The binder covers a surface made mostly of loops on a DUF2141 domain-containing protein from Marispirochaeta aestuarii. Two loop segments and a pair of strand residues present a mixture of hydrophobic and positively charged side chains to a helical minibinder of 69 residues.

Target sequence: MVNFSYMQSQEKTGFFFLLVLLCFPVLRMEAEKLYTVTGSITSSRPGTVYLQIVDEAGFNEEETGFFRGAIIEISSPDESPGLFTLENIPPGTYGIRSFLDTNGNGKIDFSLRGIEPWGTYRPVRPFMRGPRFREIAFFLDGNLEDIEVILK

Starting binder: MEEVKELIKKLTSEQRKKFLKALMKEARENGKASEEIIEIMIELAELDGTKEDRKAVYWARSYYNYYNQ

Structure prediction before any mutation:
């Protein structure tokens, strides 16, 4: 009888610790994982680079879309590429696109007689149109490091 | 190319639109165009093209530069 009462007390104490231990991992697993994307931008010309990571809605400029941007100054492109970091990116399907702003207006379509140098991660070069989201899309489920975006 | 640009300016607006439409159609069907054809399309599109025409020919130049730079 004494052993039974002692076991019930330890079972209640063990049960409490088990609940705390089980709740601890569950709470940590329910926290949203956020990832970092790092890489380089290769450009033949100096200037201000705009780079963004977007989901499909963000690619289509919808208000519900995901967007993170970086602005990179490239002073000496012959010596080194521009480096970028995109932080706090939840898991999901994204595209990364970038352009060089040669006239300082922050917009791709306002260069003289052409498209500013541009590029995408998972590069595509469609003729007479821009890229489609599905052509550049990738799934992010961990940190993505040392990617390269070539602006041409 | 300056001589070609001067000849383009001597066309009527309707002639330039027709020419642009034909060049863009052929370029899309071929999936490419020479640098000279792209420059002609840009000249036509800037004079008498729609906004969408100008974007398309600018994309064509971007394509050409990527593969030839």
């Amino acid at each position: 009888m004494v052993n039974f009462s002692y076991m019930q007390s330890q079972e209640k104490t063990g049960f409490f610790f088990l609940l705390v231990l089980l709740c601890f991992p569950v709470l940590r697993m329910e926290a949203e994982k956020l990832y970092t994307v790092t890489g380089s931008i290769t450009s033949s010309r100096p200037g201000t680079v705009y780079l963004q990571i977007v989901d499909e809605a963000g690619f289509n400029e919808e208000e519900t879309g995901f967007f993170r941007g970086a602005i990179i100054e490239i002073s000496s492109p012959d010596e080194s590429p521009g480096l970028f970091t995109l932080e706090n990116i939840p898991p999901g399907t994204y595209g990364i696109r970038s352009f060089l702003d040669t006239n300082g207006n922050g917009k791709i379509d306002f260069s003289l007689r052409g498209i500013e140098p541009w590029g995408t991660y998972r590069p595509v070069r469609p003729f007479m149109r821009g890229p489609r989201f599905r052509e550049i899309a990738f799934f992010l489920d961990g940190n993505l490091e040392d990617i390269e975006v070539i602006l041409k | 190319m300056e001589e070609v640009k001067e000849l383009i300016k001597k066309l009527t607006s309707e002639q330039r639109k027709k020419f642009l439409k034909a060049l863009m159609k052929e370029a899309r069907e071929n999936g490419k165009a020479s640098e000279e054809i792209i420059e002609i399309m840009i000249e036509l599109a800037e004079l008498d093209g729609t906004k969408e025409d100008r974007k398309a020919v600018y994309w064509a130049r971007s394509y050409y530069n990527y593969y030839n730079q």

Every structure here is computed rather than measured, and each verdict on binding is a prediction drawn from how the modelled interface is rated.

At the start, the binder's helix 4 makes most of the contacts, lying against target residues R113 to I115, W118, R125 to G130 and K152. Helix 2 meets the target's F127 and M128, while E43 and E46 on helix 3 form salt bridges with its R113. Each trial is compared with the baseline, meaning the best design so far. Mutations always refer to the binder.

Trial 1 is A27I, in helix 2, and the modelled interface deteriorates sharply. The alanine rests against the target's F127. Isoleucine keeps that contact and reaches M128 too, but over on helix 3, E46 stops packing against the target's R113. A branched side chain may be too bulky here, disturbing the fit even as it touches more of the target.

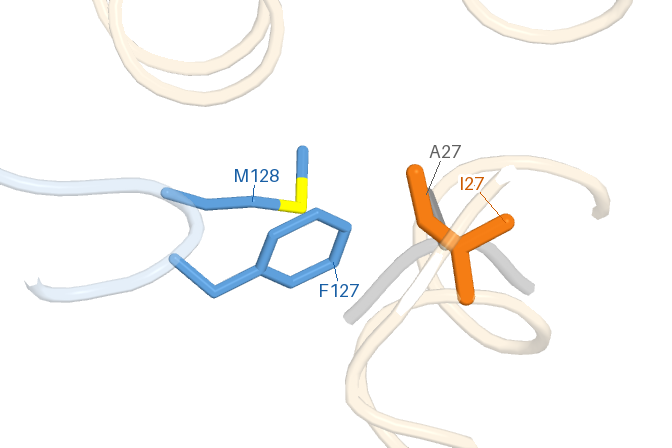
A27I beside the target's F127 and M128, with the old side chain in gray, the new one in orange and target residues in blue. The close-ups each come from a single predicted structure, whose polar contacts are dashed; some don't hold up in repeat predictions, and the text doesn't count them.

Trial 2 combines A27R, E43K, A56H and A60L, and is predicted to bind far worse. No reliable pose emerges, so there are no new contacts to read. In the baseline, A27 and A60 sit against the target's F127 and A56 against its M128. Enlarging all three could crowd that hydrophobic pair, while E43K reverses a charge facing the target's R113. The individual effects cannot be separated.

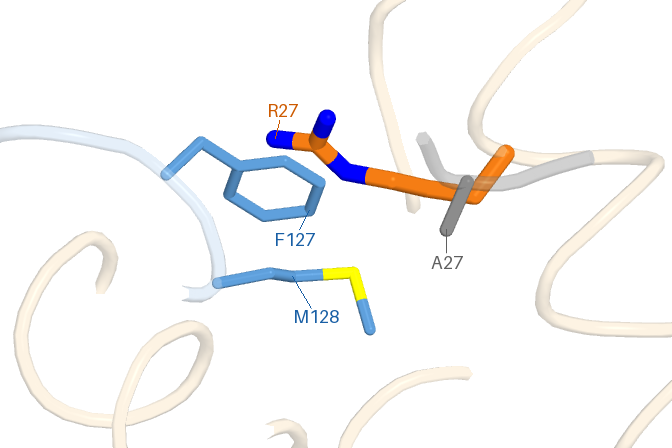
A27R near the target's F127 and M128, with the variant laid onto the earlier design's pose.

With K32Y, A56M, W59F and Y63F in trial 3, predicted binding is again much worse, and the binder cannot be placed with confidence. The loop residue K32 only grazes the target's F127, but the other three belong to the contact face of helix 4. A56 meets the target's M128, W59 spans I115, W118 and M128 to G130, and Y63 lies along R125 to F127. Added bulk at 56 or trimmed aromatics could each contribute.

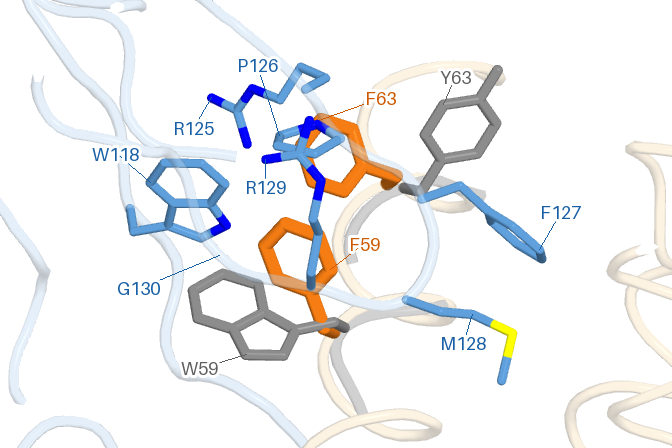
W59F and Y63F with the target's W118 and R125 to G130, the variant laid onto the earlier design's pose.

Trial 4 makes the single mutation R28N, and the modelled interface deteriorates badly. This helix 2 arginine packs against the target's M128, whereas asparagine only brushes F127 and M128. Arginine has a long hydrocarbon stem that can cover a methionine, and the short, polar replacement probably cannot do that job.

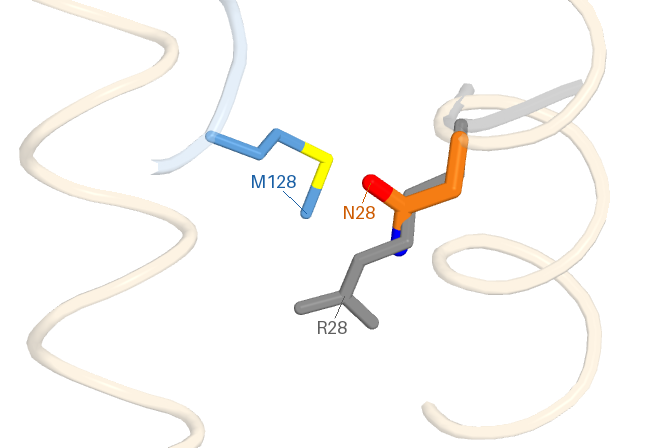
R28N next to the target's M128.

Trial 5 brings A56F, R61F, Y63Q and Y66Q to helix 4, giving a design predicted to bind far worse. It has no dependable pose. In the baseline, R61 hydrogen-bonds to the backbone of the target's R113, Y63 covers R125 to F127, and Y66 packs against R125 and K152, with a backbone hydrogen bond to the latter. Glutamines give up the tyrosines' flat packing surfaces, but with A56 enlarged and R61 replaced as well, the cause stays open.

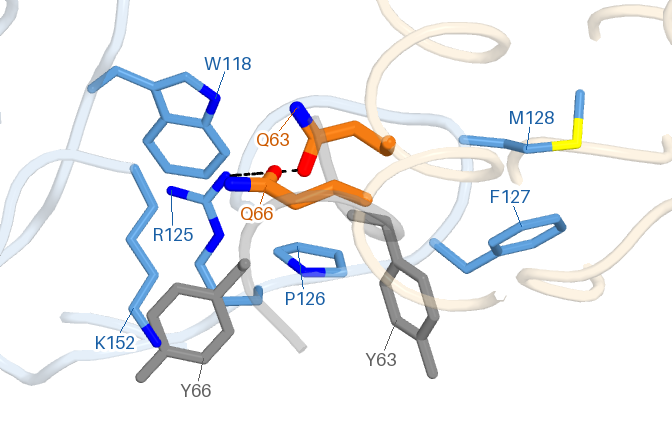
Y63Q and Y66Q with the target's W118, R125 to M128 and K152.

In trial 6, E43M makes the modelled interface deteriorate severely. The glutamate's salt bridge with the target's R113 disappears, and methionine finds no lasting contact. The pose also shifts: the binder's E46 loses both its salt bridge and its packing with R113, and Y58 leaves that arginine too. The damage thus extends well beyond the mutated residue.

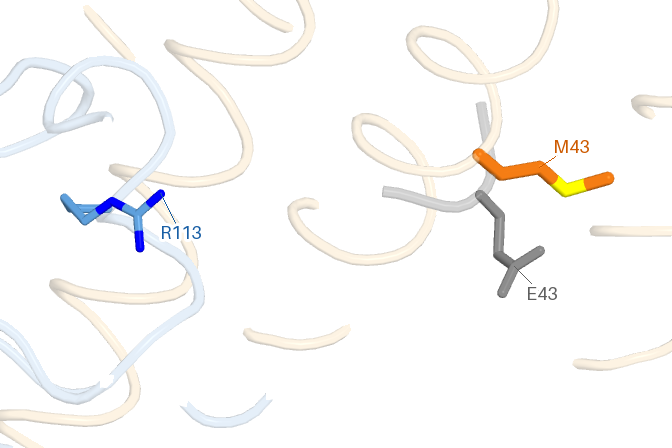
E43M and the target's R113.

Trial 7 tests E43K, and predicted binding is essentially unchanged, so the baseline stays. Lysine also gives up the salt bridge with the target's R113 and makes no stable contact, yet the neighbouring interactions survive. That bridge therefore looks dispensable. The methionine result more likely reflects the shifted pose, although the contacts don't explain why only methionine causes it.

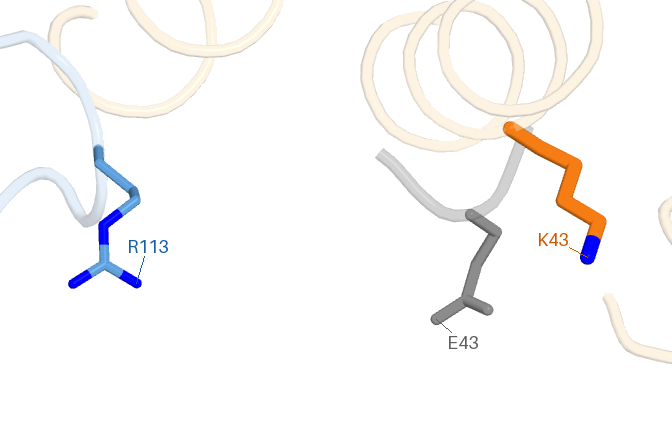
E43K and the target's R113.

S13P, in trial 8, leaves the modelled interface about where it was. Neither serine nor proline has a persistent contact with the target. The position lies near the start of helix 2, where proline is often tolerated, and the mutation is not kept.

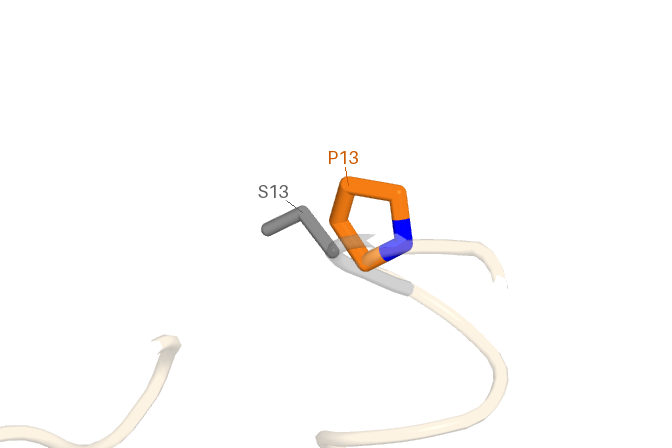
S13P, with no target residue close enough to be drawn.

Trial 9 is A56F alone, and it is predicted to bind much worse. Alanine packs against the target's M128, but with phenylalanine the complex has no trustworthy pose. An aromatic ring is normally a good partner for methionine, so lack of room is the likely problem. This mutation could by itself account for the outcome of trial 5, which therefore says little about the tyrosines.

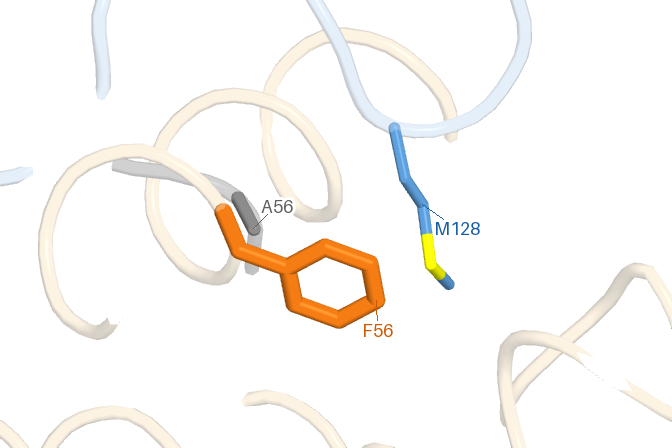
A56F beside the target's M128.

For trial 10, the mutation is E46L, and the modelled interface deteriorates markedly. The glutamate packs against the target's R113 and pairs with its charge, while leucine turns to L112, joined by the binder's I42, R54 and V57. Meanwhile Y58 loses the target's R113 and G114, and W59 loses I115. The new hydrophobic contacts apparently fail to make up for the loosened hold on the rest of this loop.

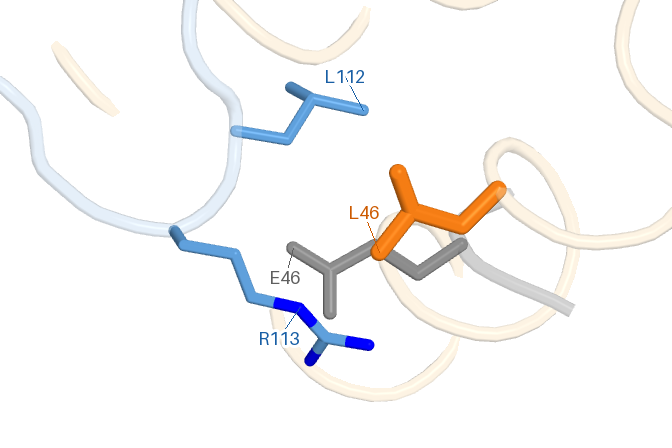
E46L with the target's L112 and R113.

Trial 11, A56R, is predicted to bind worse, though the drop is smaller than with phenylalanine. Arginine hardly reaches the target's M128, and the binder's R28 loses its packing on that methionine too. A flexible side chain may be able to bend out of a tight space where a ring cannot, but neither does as well as alanine.

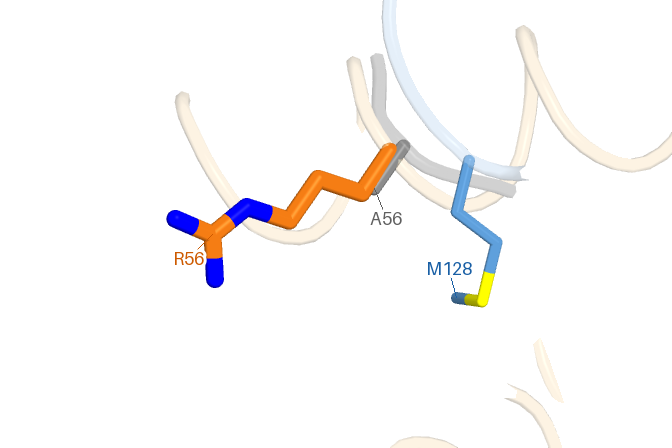
A56R beside the target's M128.

R28E, L47K, K55R and S62N make up trial 12, where the modelled interface deteriorates greatly. No convincing pose is found. L47 and K55 have no regular target contact in the baseline, whereas R28 packs against the target's M128 and S62 hydrogen-bonds to its W118. Shortening R28 is a plausible cause given trial 4, but none of these mutations is tested alone.

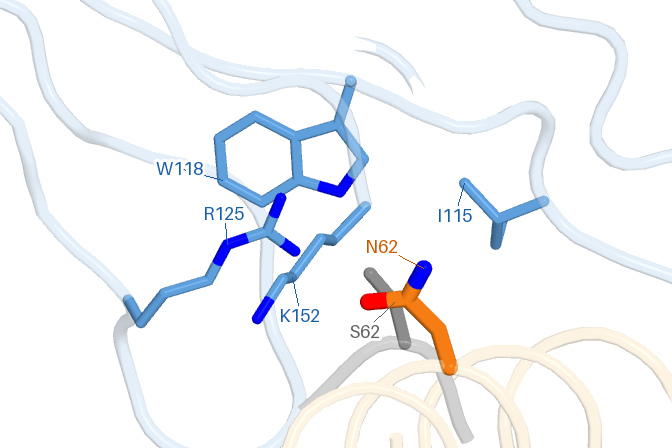
S62N among the target's I115, W118, R125 and K152.

Trial 13 introduces S62D, and the modelled interface improves. In helix 4, aspartate preserves serine's hydrogen bond to the target's W118 and adds a salt bridge with R125, although the binder's Y63 stops packing against that arginine. A short carboxylate seems well suited here, since it can accept the tryptophan's hydrogen bond while pairing with a nearby positive charge. S62D is carried forward as the new baseline.

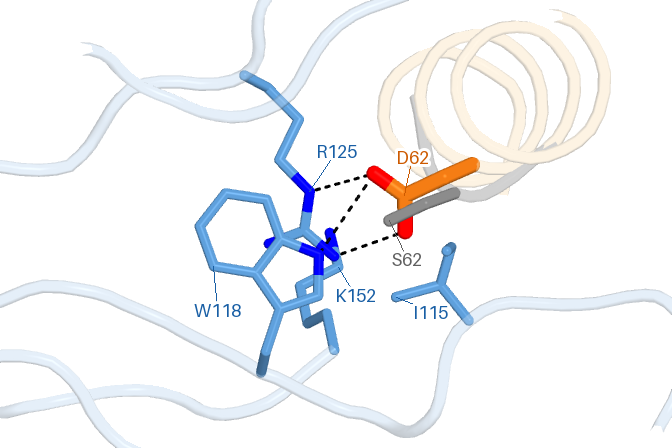
S62D among the target's I115, W118, R125 and K152.

Trial 14 applies W59F to that baseline, and the design is predicted to bind about equally well. Both rings pack against the target's W118 and M128 to G130. Phenylalanine gives up P131 but picks up F110 and I115. The site appears to accept either aromatic, at least alongside D62, and the baseline keeps its tryptophan.

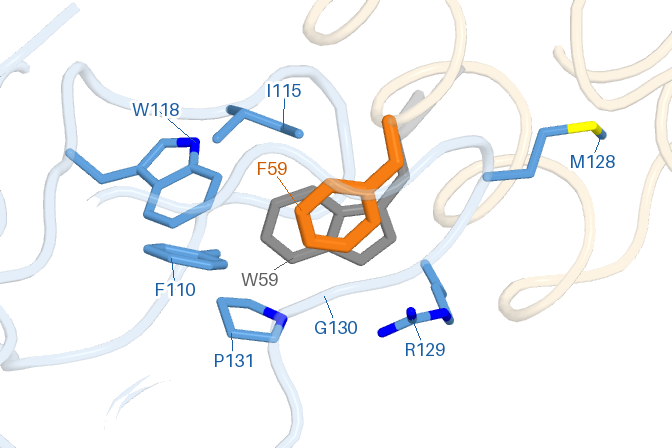
W59F with the target's F110, I115, W118 and M128 to P131.

Trial 15 combines E43Q, E46K, Y58I and R61Y, and the result is predicted to bind better. Position 43 has no steady contact in this baseline and gains none. K46 trades the glutamate's salt bridge with the target's R113 for packing against L112, which the binder's I42 now touches as well. On helix 4, I58 contacts the target's F110, S111, L112 and I115, where tyrosine met R113. Y61 packs against R113 and G114, replacing an arginine that sat close to a like charge.

The gain plausibly comes from covering the loop's hydrophobic side chains while relieving repulsion, but no single mutation can be credited. E46L also reached L112 and did poorly, so that contact is not enough by itself. All four mutations join the baseline.

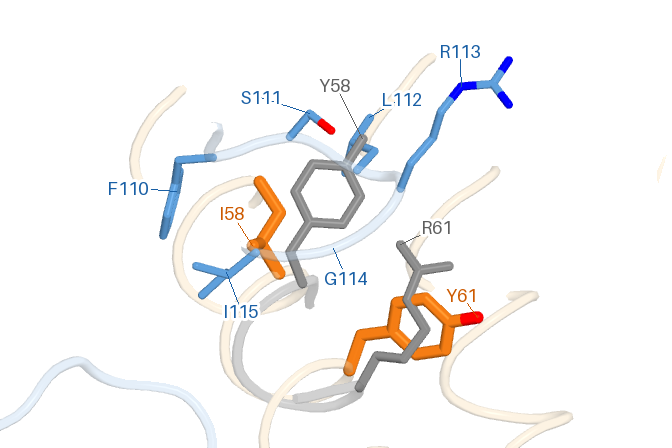
Y58I and R61Y along the target's loop from F110 to I115.

In trial 16, M24P, A33L, K46R and Q69N cause a large deterioration of the modelled interface. P24 still contacts the target's M128, but proline in the middle of helix 2 may distort it. Consistent with that, the binder's A27 loses F127, and R28 moves from M128 to F127. R46 only skims the target's L112, though V57 gains contact there. Positions 33 and 69 remain marginal, near the target's F127 and K152 respectively. The proline is a suspect, but its effect is not isolated.

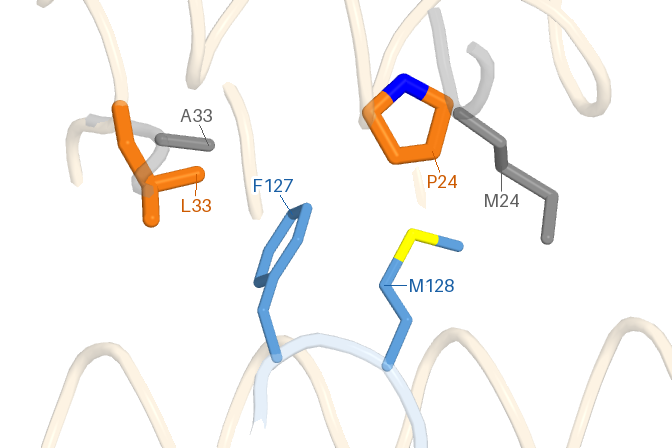
M24P and A33L near the target's F127 and M128, with the old binder laid onto the new pose.

Trial 17 makes K32L, A33E, K55L and Y66M, and is predicted to bind far worse. The variant has no well-defined pose. In the baseline, the loop residues K32 and A33 scarcely contact the target's F127, K55 packs against F110, and Y66 lies against R125 and K152. Losing the tyrosine ring could matter, but so could any of the other mutations.

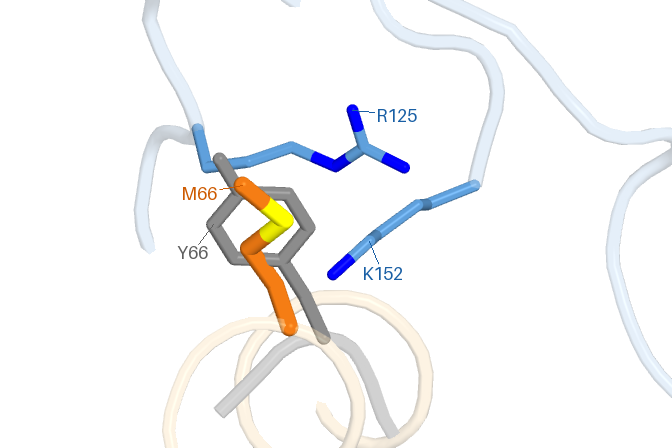
Y66M near the target's R125 and K152.

The best design overall is the one from trial 15, carrying E43Q, E46K, Y58I, R61Y and S62D. It is predicted to bind far better than the starting design, and its interface is modelled with confidence.

Final binder: MEEVKELIKKLTSEQRKKFLKALMKEARENGKASEEIIEIMIQLAKLDGTKEDRKAVIWAYDYYNYYNQ

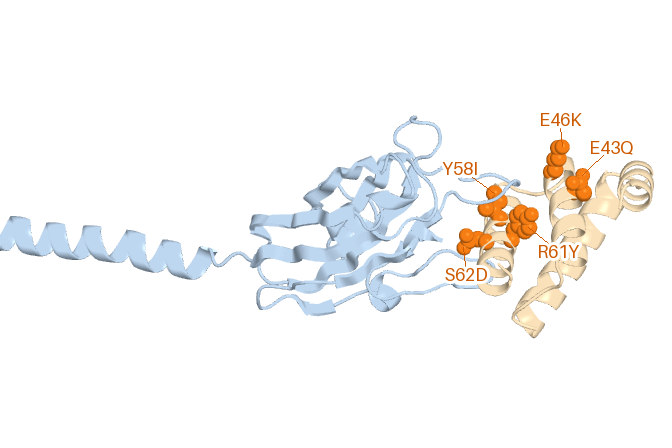
The whole final complex, with the target in pale blue, the binder in pale orange and side chains that differ from the start as orange spheres.

For this target, the predictions favor an interface carried by the binder's helix 4. They favor an aromatic at 59, tryptophan or phenylalanine, against the target's W118 and M128 to G130, and an aspartate at 62 to engage both W118 and R125. Along the target's F110 to I115 loop, the preferred combination has a branched hydrophobe at 58, an uncharged aromatic at 61 and lysine at 46, accompanied by glutamine at 43. The binder's Y63, Y66 and Y67 cover the target's F127, K152 and R125 and are reasonable to retain, though none is tested alone.

Around the target's F127 and M128, the predictions favor alanines at binder positions 27 and 56 and the long arginine at 28, with M24 and A60 completing the packing. They argue against adding bulk at 27 or 56, shortening 28, or introducing methionine at 43 or leucine at 46 as lone mutations, and they give some reason to keep proline out of the middle of helix 2. Salt bridges to the target's R113 appear optional when the rest of its loop is well covered.